# Tuning an antibody against an MbtH domain protein

The target is a bacterial MbtH domain protein.

Target sequence: MNELVQRLSEGEHPVEASLRPEKTATALKESIDRGYVHIKFTDTRGGTDLGVRLDREASNFNEADFEHQTGKVQLVGNLTLNYVKVRCIADIDLATLEGKGYLEPVEA

Starting antibody Fv, with each chain numbered sequentially: VH: QVQLVQSGAEVKKPGASVKVSCKAFGYTFTDYIIHWVRQAPGQGLEWVGWIDLEDGDTNYAQKFQGRVTMTRDTSISTAYMELSRLRSDDTAVYYCARSGERLGILGIWGQGTMVTVSS VL: DIQMTQSPSSVSASVGDRVTIACRASESVNLNLNWYQQRPGKAPQLLIYAMVNLASGVPSRFSGSGSGTDFTLTINSLQPEDFATYYCQQYYSFPETFGGGTKLEIK

Predicted complex (target, then binder):
Amino acid sequence: MNELVQRLSEGEHPVEASLRPEKTATALKESIDRGYVHIKFTDTRGGTDLGVRLDREASNFNEADFEHQTGKVQLVGNLTLNYVKVRCIADIDLATLEGKGYLEPVEA
Amino acid sequence: QVQLVQSGAEVKKPGASVKVSCKAFGYTFTDYIIHWVRQAPGQGLEWVGWIDLEDGDTNYAQKFQGRVTMTRDTSISTAYMELSRLRSDDTAVYYCARSGERLGILGIWGQGTMVTVSS
Amino acid sequence: DIQMTQSPSSVSASVGDRVTIACRASESVNLNLNWYQQRPGKAPQLLIYAMVNLASGVPSRFSGSGSGTDFTLTINSLQPEDFATYYCQQYYSFPETFGGGTKLEIK
């Protein structure tokens, strides 16, 4: 299995929502509504910015207040990193747009 | 400044071999992957393979397996692609391109090397 | 291998126009799609990666969109330097593959 995939699958890693043009909870909500989000793992060389296709049923928005930028979300989704299919799980604080995340390889 | 500079144009006969070089400037050579992509005249882009510059591991498109060899010399920050048993349909511009840990995102390209195969 | 089909193969447009270029994958490539610009006689340059992200130095008149198998590059308010050939590329499944290109010409 690819070394980057293995590294990001072991333990929890610092992450942030990667947003353009502005890093706001409103911009994150818009990405969630489109069905994909960009999660950046910040403890790698230059950061690892991943496009994640959101699994809304597996994600949790119950504690989110996007309008007031408070609370948190759990974002769960799927992607392929270096030809390995993985699941990404990220818990993001809406005040900072930062949190913790990890990858899970999907059984081939 | 980050750049890739390739060797000059080559004219070869069918059955010969060609070796194209790609020299890196402005970054830590072994931290990256070099891809080779070719473009026949008037045609689109075709991926040939890549080499991991840290350990020399390679991966080739099936079409080129057995005819292509990718190597590097870390002491001079240079990657090489050698294509053997050349045919006229190997006539193309050959590009090297760099990717980081995320394979397939080709952010920096060399200027290209024209290889012409004719009798 | 995943086949990438671009349409149209060429398009004529004027400075200031809005142009869209389509790319279709033979199977889902998720968000793993890049766009490259190639000016005549030059190497390709990365324009958009991971479907929506502009590469460094790329102006905001370029944007990408799509889903799974159907992707679009949009250029708003064409400039003279935008007349080039555009390629999509998937990196979801090995081997990576490119579309056949769309040539954008001045009308």

All structures and binding outcomes described here come from computation, not from measurement.

## 1. What do light-chain Leu31→Val and Asn32→Ser do?

Prediction: The pair ranks worse than the starting design, which remains the incumbent.

In CDR-L1, Leu31 rests against the target's Tyr36, Gly51 and Val52, while Asn32 hydrogen-bonds to the backbone of target Thr80. Shorter side chains may fail to reach these strands, but the variant has no reliable modelled pose, and neither substitution can be blamed alone.

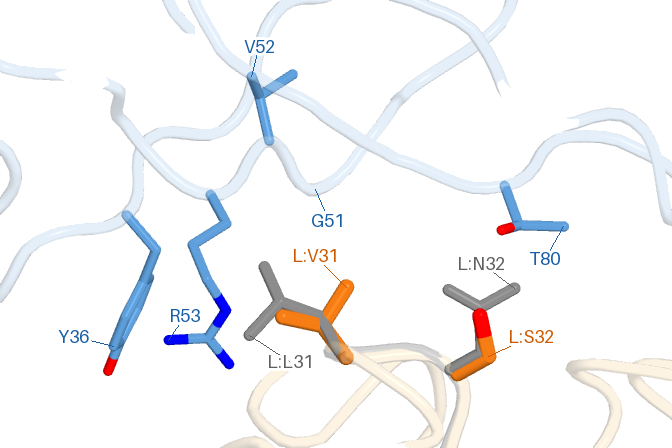
Light-chain Leu31→Val and Asn32→Ser near target Tyr36, Gly51 and Thr80, with old side chains gray, new ones orange and target residues blue. Only one of the repeated predictions is pictured each time, with dashes for its possible hydrogen bonds; some don't hold up in repeat predictions, and the text doesn't count them.

## 2. How does light-chain Asn32→Leu fare?

Prediction: This substitution is expected to reduce affinity sharply.

Leucine is close to asparagine in size, but its side chain cannot hydrogen-bond to the backbone of target Thr80. The variant's placement is uncertain, though a reasonable inference is that this spot needs a polar group with the right reach.

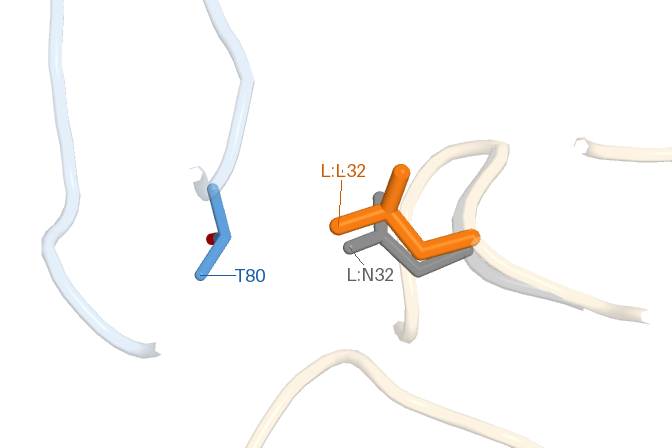
Light-chain Asn32→Leu beside target Thr80.

## 3. What about light-chain Asn53→Phe with Ala55→Gln?

Prediction: Predicted binding is improved, and both substitutions enter the incumbent.

In CDR-L2, Asn53 only grazes the target's Arg20 and His38, whereas phenylalanine lies against its Ser18, His38 and Asp49. Neighbouring light-chain Leu54 also gains contact with target Arg20. Position 55 makes no lasting contact as either residue, so the broad aromatic ring is the likelier contributor, although this round cannot separate the two.

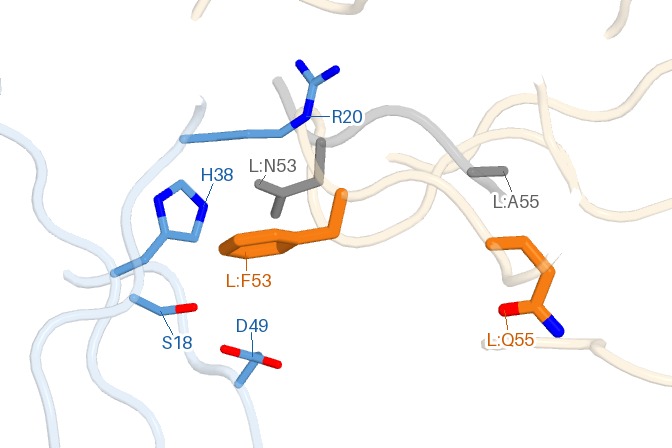
Light-chain Asn53→Phe and Ala55→Gln with target Ser18, Arg20, His38 and Asp49.

## 4. What follows from light-chain Ala50→Ser and Ser93→Val?

Prediction: The variant ranks far worse than the incumbent.

Ala50 in CDR-L2 hydrogen-bonds through its backbone to target His38, and Ser93 in CDR-L3 brushes target Tyr83. An added hydroxyl or a branched side chain could disturb either loop, but with no dependable pose for the variant, the cause stays open.

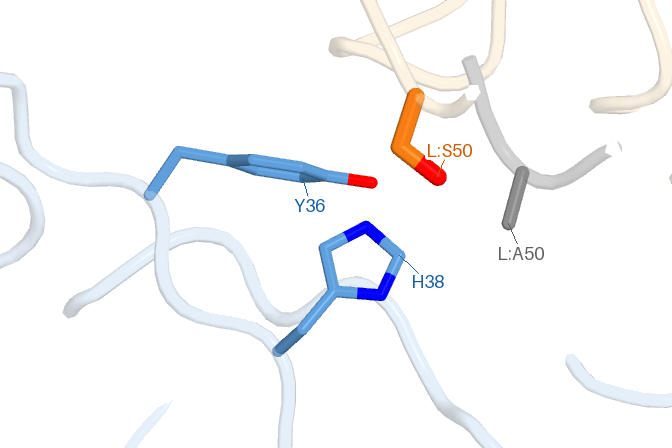
Light-chain Ala50→Ser near target Tyr36 and His38.

## 5. What does light-chain Leu54→Asn change?

Prediction: Predicted binding is essentially unchanged, and the incumbent keeps leucine.

The contact with target Arg20 fades to a light touch. Light-chain Val52 also loses contact with target His38, as does light-chain Phe53 with target Asp49. These particular CDR-L2 contacts appear to contribute little.

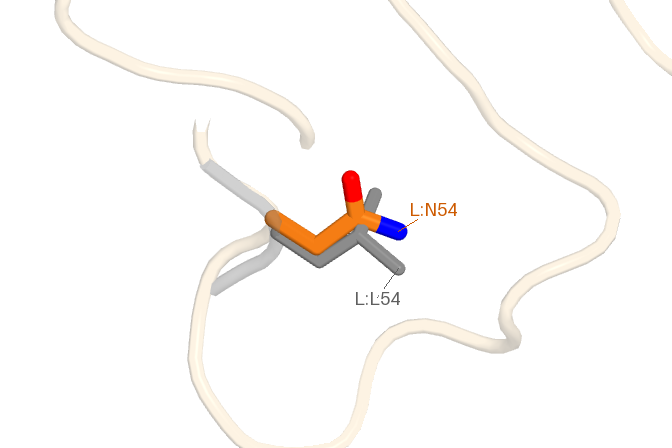
The light-chain Leu54→Asn substitution in close-up.

## 6. How does light-chain Phe94→Ala compare?

Prediction: It ranks about level with the incumbent, so phenylalanine stays.

Even alanine reaches target Tyr83 from this CDR-L3 position. Heavy-chain Trp50 gains a hydrogen bond to the same tyrosine, while light-chain Leu54 loses contact with target Arg20. The large ring seems dispensable, though the new bond may offset its removal.

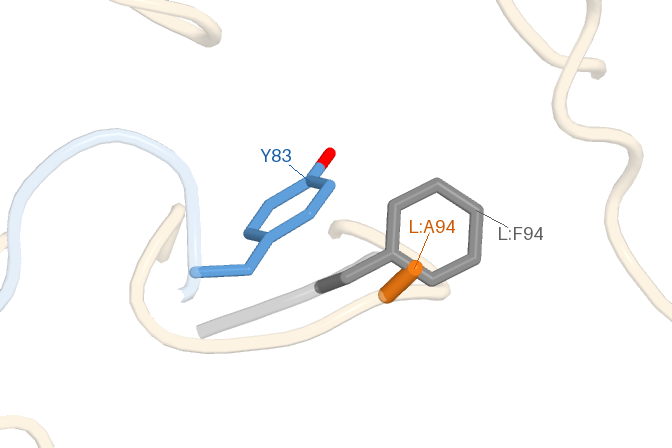
Light-chain Phe94→Ala beside target Tyr83.

## 7. What happens with light-chain Leu31→Lys?

Prediction: Lysine is predicted to impair binding severely.

The incumbent's Leu31 nestles against the target's Tyr36, His38 and Gly51. Lysine would bring a charge into this patch of rings and backbone, probably at the cost of shedding water. That remains an inference, since the variant cannot be placed reliably.

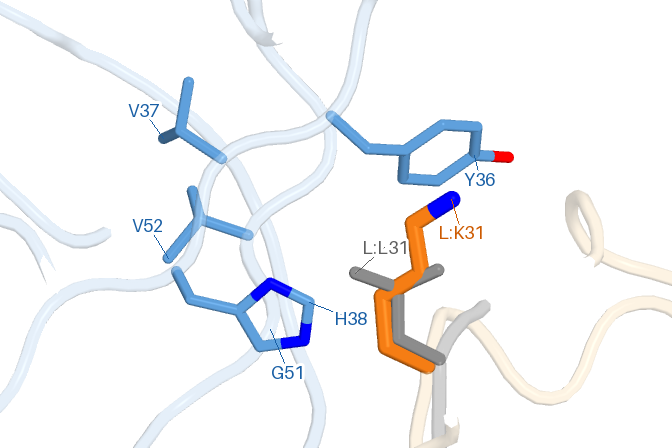
Light-chain Leu31→Lys among target Tyr36, His38, Gly51 and Val52.

## 8. What if heavy-chain Leu103→Ser accompanies light-chain Leu31→Lys?

Prediction: Predicted binding is again greatly reduced relative to the incumbent.

Leu103 in CDR-H3 leans on the target's Asn82 and Tyr83, and its backbone hydrogen-bonds to that asparagine. Serine would offer much less nonpolar surface, but no trustworthy pose emerges. Because the lysine alone already ranks far worse, this round says little about position 103.

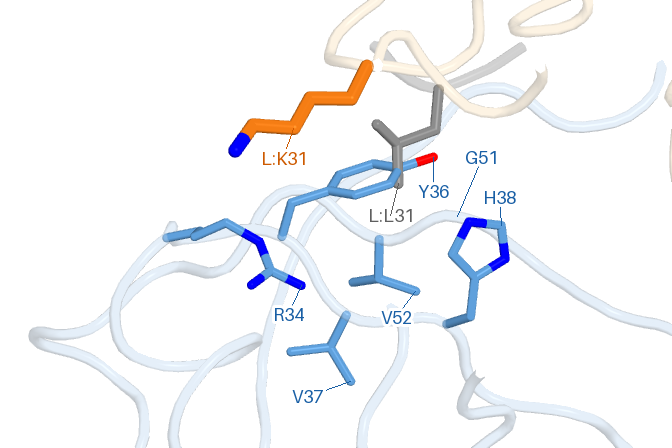
Light-chain Leu31→Lys with target Arg34, Tyr36, His38 and Gly51.

## 9. Where does light-chain Glu96→Phe land?

Prediction: It ranks far worse and is set aside.

Glu96 in CDR-L3 makes only glancing contact with target Tyr83, which does not explain so large an effect. This part of the loop typically lies near the heavy chain, so a bulky ring might distort the binding surface. The variant's pose is too uncertain to tell.

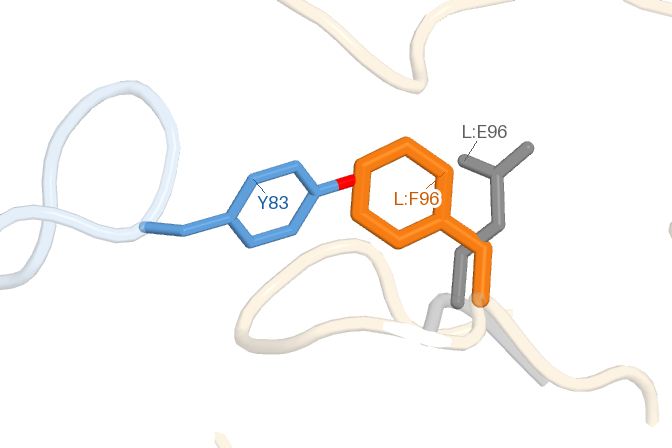
Light-chain Glu96→Phe near target Tyr83.

## 10. What is the effect of light-chain Phe53→Asn?

Prediction: Restoring asparagine is expected to reduce affinity, so Phe53 stays.

Asparagine touches and hydrogen-bonds to target His38, but gives up the ring's contacts with target Ser18 and Asp49. Hydrogen bonds from light-chain Asn30 to target Asn78 and from light-chain Ala50 to target His38 also disappear, although heavy-chain Arg102 gains contact with target Asp49. With light-chain Gln55 still present, this comparison isolates a benefit from phenylalanine.

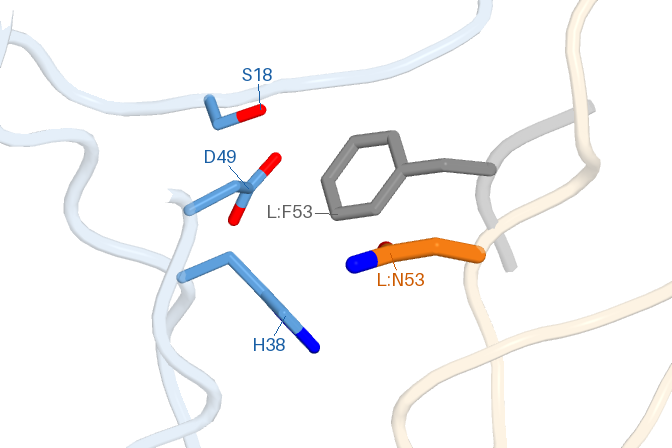
Light-chain Phe53→Asn beside target Ser18, His38 and Asp49.

## 11. How do heavy-chain Arg102→Gln and light-chain Asn30→Asp and Tyr92→Trp combine?

Prediction: Predicted binding is greatly improved, and all three join the incumbent.

Heavy-chain residue 102 trades contact with target Thr48 for target Leu81. Light-chain Asp30 forms a salt bridge with target Arg53, replacing a hydrogen bond to the backbone of target Asn78. Light-chain Trp92 keeps the contact with target Thr80 and extends its larger ring to target Lys85.

The antibody also shifts. Target Arg45 gains a salt bridge with heavy-chain Asp52, a hydrogen bond to the backbone of heavy-chain Thr30 and contact with heavy-chain Glu54, while losing its salt bridge with heavy-chain Asp31. Light-chain Ala50 and Val52 lose their links to target His38. Better charge pairing may underlie the gain, but no single substitution can take the credit.

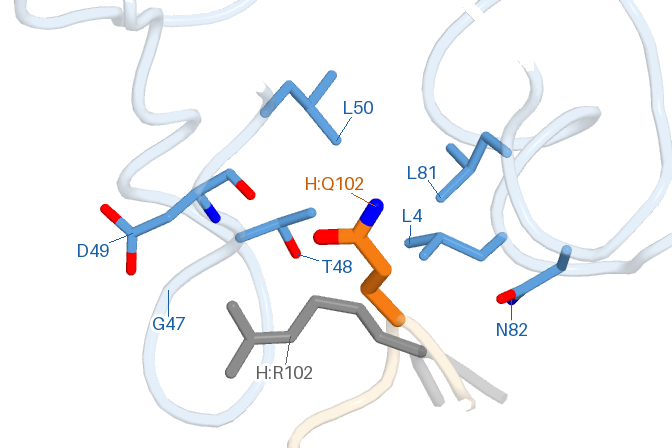
Heavy-chain Arg102→Gln among target Thr48, Asp49, Leu81 and Asn82.

## 12. What comes of heavy-chain Glu101→Val with light-chain Glu96→Met?

Prediction: Together they are predicted to impair binding.

Glu101 in CDR-H3 forms salt bridges with the target's Arg7 and Arg45 and hydrogen-bonds to the latter's backbone. Valine loses these, keeping only contact with target Leu4 and Arg45 and its own backbone bond to target Asn82. Removing a like charge near target Glu3 apparently does not compensate.

In the light chain, Met96 loses glutamate's hydrogen bond to target Tyr83, and Tyr49 loses one to target Arg20. Either substitution could account for the decline.

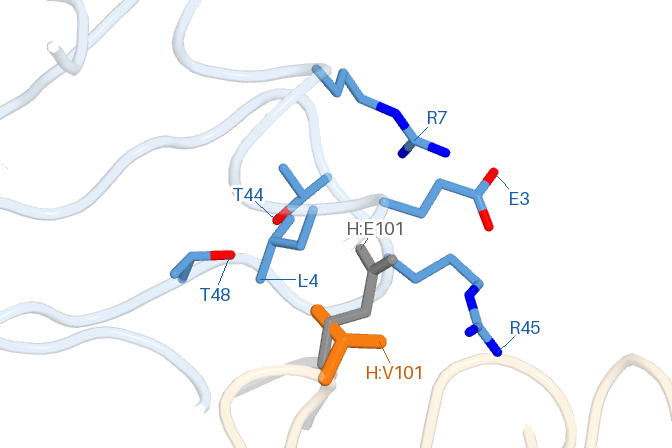
Heavy-chain Glu101→Val with target Glu3, Leu4, Arg7 and Arg45.

## 13. How does light-chain Leu31→Tyr rank?

Prediction: Tyrosine ranks worse, leaving leucine in place.

Both residues contact the target's Tyr36 and Arg53, so the contacts do not explain the difference. Alongside the valine and lysine variants, the result suggests a site suited to leucine's particular size and nonpolar shape.

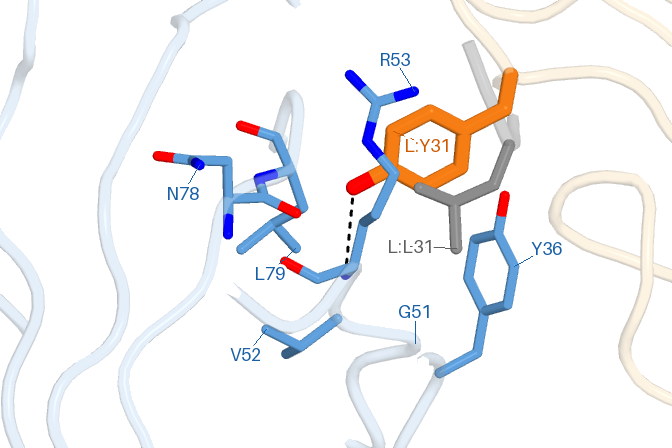
Light-chain Leu31→Tyr near target Tyr36, Gly51 and Arg53.

## 14. What does heavy-chain Gln102→Asn do?

Prediction: The substitution is expected to enhance affinity and is carried into the incumbent.

Asparagine keeps the contact with target Leu81 and adds a hydrogen bond to the backbone of target Asp49. It has the same amide as glutamine on a chain one carbon shorter, which may fit more easily between these strands. The new bond is not necessarily the source of the gain.

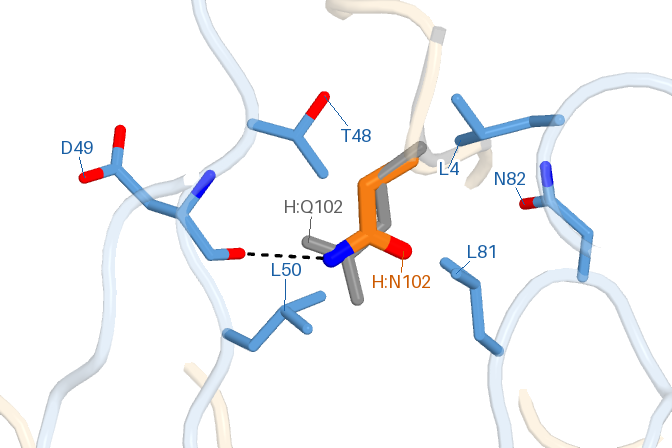
Heavy-chain Gln102→Asn among target Thr48, Asp49 and Leu81.

## 15. What about heavy-chain Ile33→Pro and Asn102→Val with light-chain Phe53→Tyr?

Prediction: Predicted binding is reduced, and none of the three is kept.

In the heavy chain, Pro33 loses isoleucine's faint contact with target Arg45, and Val102 still meets target Leu81 but lacks the bond to target Asp49. Light-chain Phe53, which now covers the target's Tyr36, Val37, His38 and Gly51, gives way to a tyrosine lying against target Ser18, His38 and Asp49 and hydrogen-bonding to that serine.

As the antibody moves, target Arg45 exchanges heavy-chain Thr30, Asp52 and Glu54 for a salt bridge with heavy-chain Asp31 and contact with heavy-chain Tyr32. Light-chain Leu31 gains contact with target Tyr36. Partly undoing the arrangement from round 11 may be the cost, but the responsible substitution is unknown.

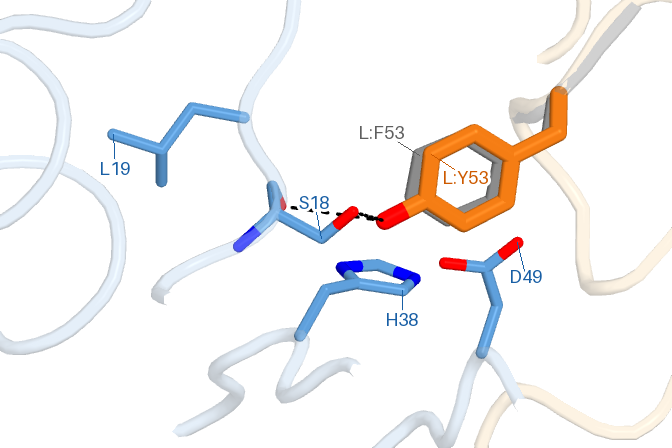
Light-chain Phe53→Tyr with target Ser18, Leu19, His38 and Asp49.

## 16. How does light-chain Phe94→Pro fare?

Prediction: Expected affinity is about the same, and the incumbent stands.

Proline maintains contact with target Tyr83, as alanine does in round 6. Three quite different side chains rank alike, suggesting that a modest nonpolar contact is enough here.

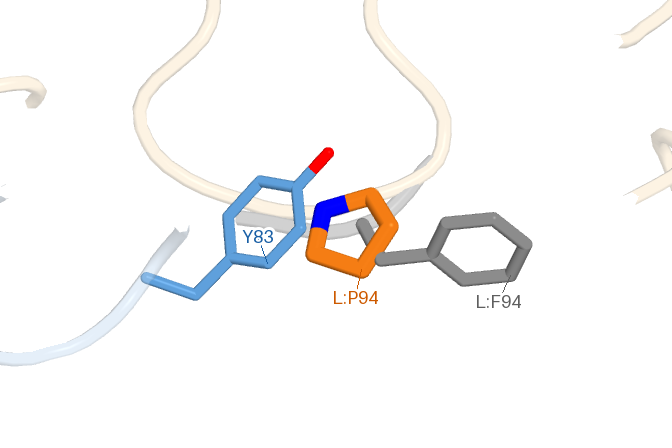
Light-chain Phe94→Pro beside target Tyr83.

## 17. What happens with heavy-chain Asn102→Ser?

Prediction: Predicted binding is effectively unchanged, so asparagine remains.

Serine only skims the target's Leu4, Thr48, Asp49, Leu81 and Asn82, and lacks asparagine's hydrogen bond. That bond therefore seems unnecessary, and compactness may better explain why asparagine outranks glutamine.

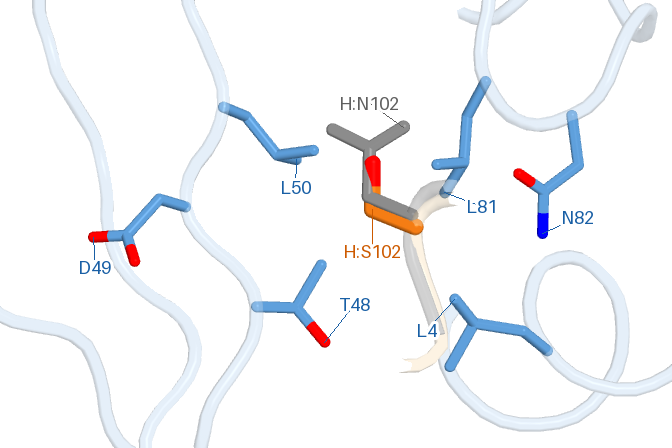
Heavy-chain Asn102→Ser near target Leu4, Thr48, Asp49, Leu81 and Asn82.

## The best design and what the target favors

The incumbent from round 14 is the best overall and ranks far better than the start. It carries heavy-chain Arg102→Asn and light-chain Asn30→Asp, Asn53→Phe, Ala55→Gln and Tyr92→Trp.

Final sequence: VH: QVQLVQSGAEVKKPGASVKVSCKAFGYTFTDYIIHWVRQAPGQGLEWVGWIDLEDGDTNYAQKFQGRVTMTRDTSISTAYMELSRLRSDDTAVYYCARSGENLGILGIWGQGTMVTVSS VL: DIQMTQSPSSVSASVGDRVTIACRASESVDLNLNWYQQRPGKAPQLLIYAMVFLQSGVPSRFSGSGSGTDFTLTINSLQPEDFATYYCQQYWSFPETFGGGTKLEIK

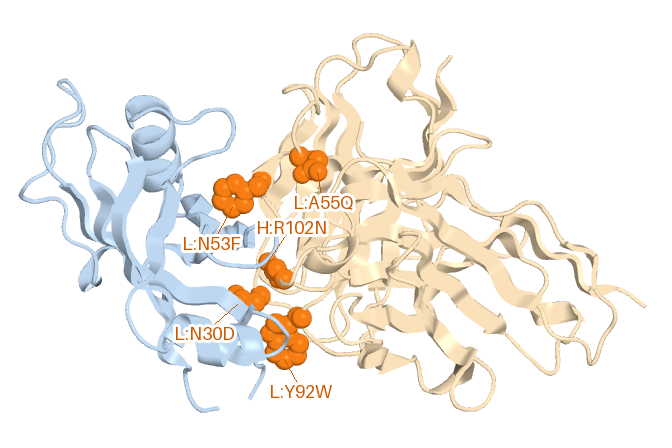
The final complex, with the target pale blue, the antibody pale orange and side chains that differ from the start shown as orange spheres.

The predictions favor acidic residues facing the target's arginines: heavy-chain Glu101 at Arg7 and Arg45, heavy-chain Asp52 and Glu54 at Arg45, and light-chain Asp30 at Arg53. Support for these, and for light-chain Trp92 against target Thr80, comes from modelled contacts and combined substitutions only. At heavy-chain 102, a small polar residue such as asparagine or serine does best, next to Leu103 and its backbone bond to target Asn82.

Along the target's strands, single substitutions support three light-chain preferences: nonpolar leucine at 31, hydrogen-bonding asparagine at 32 and aromatic phenylalanine at 53. Light-chain positions 54 and 94 look more forgiving. The choices the predictions most clearly disfavor are also in the light chain: lysine or tyrosine at 31, leucine at 32, asparagine at 53, phenylalanine at 96, and Ser50 combined with Val93.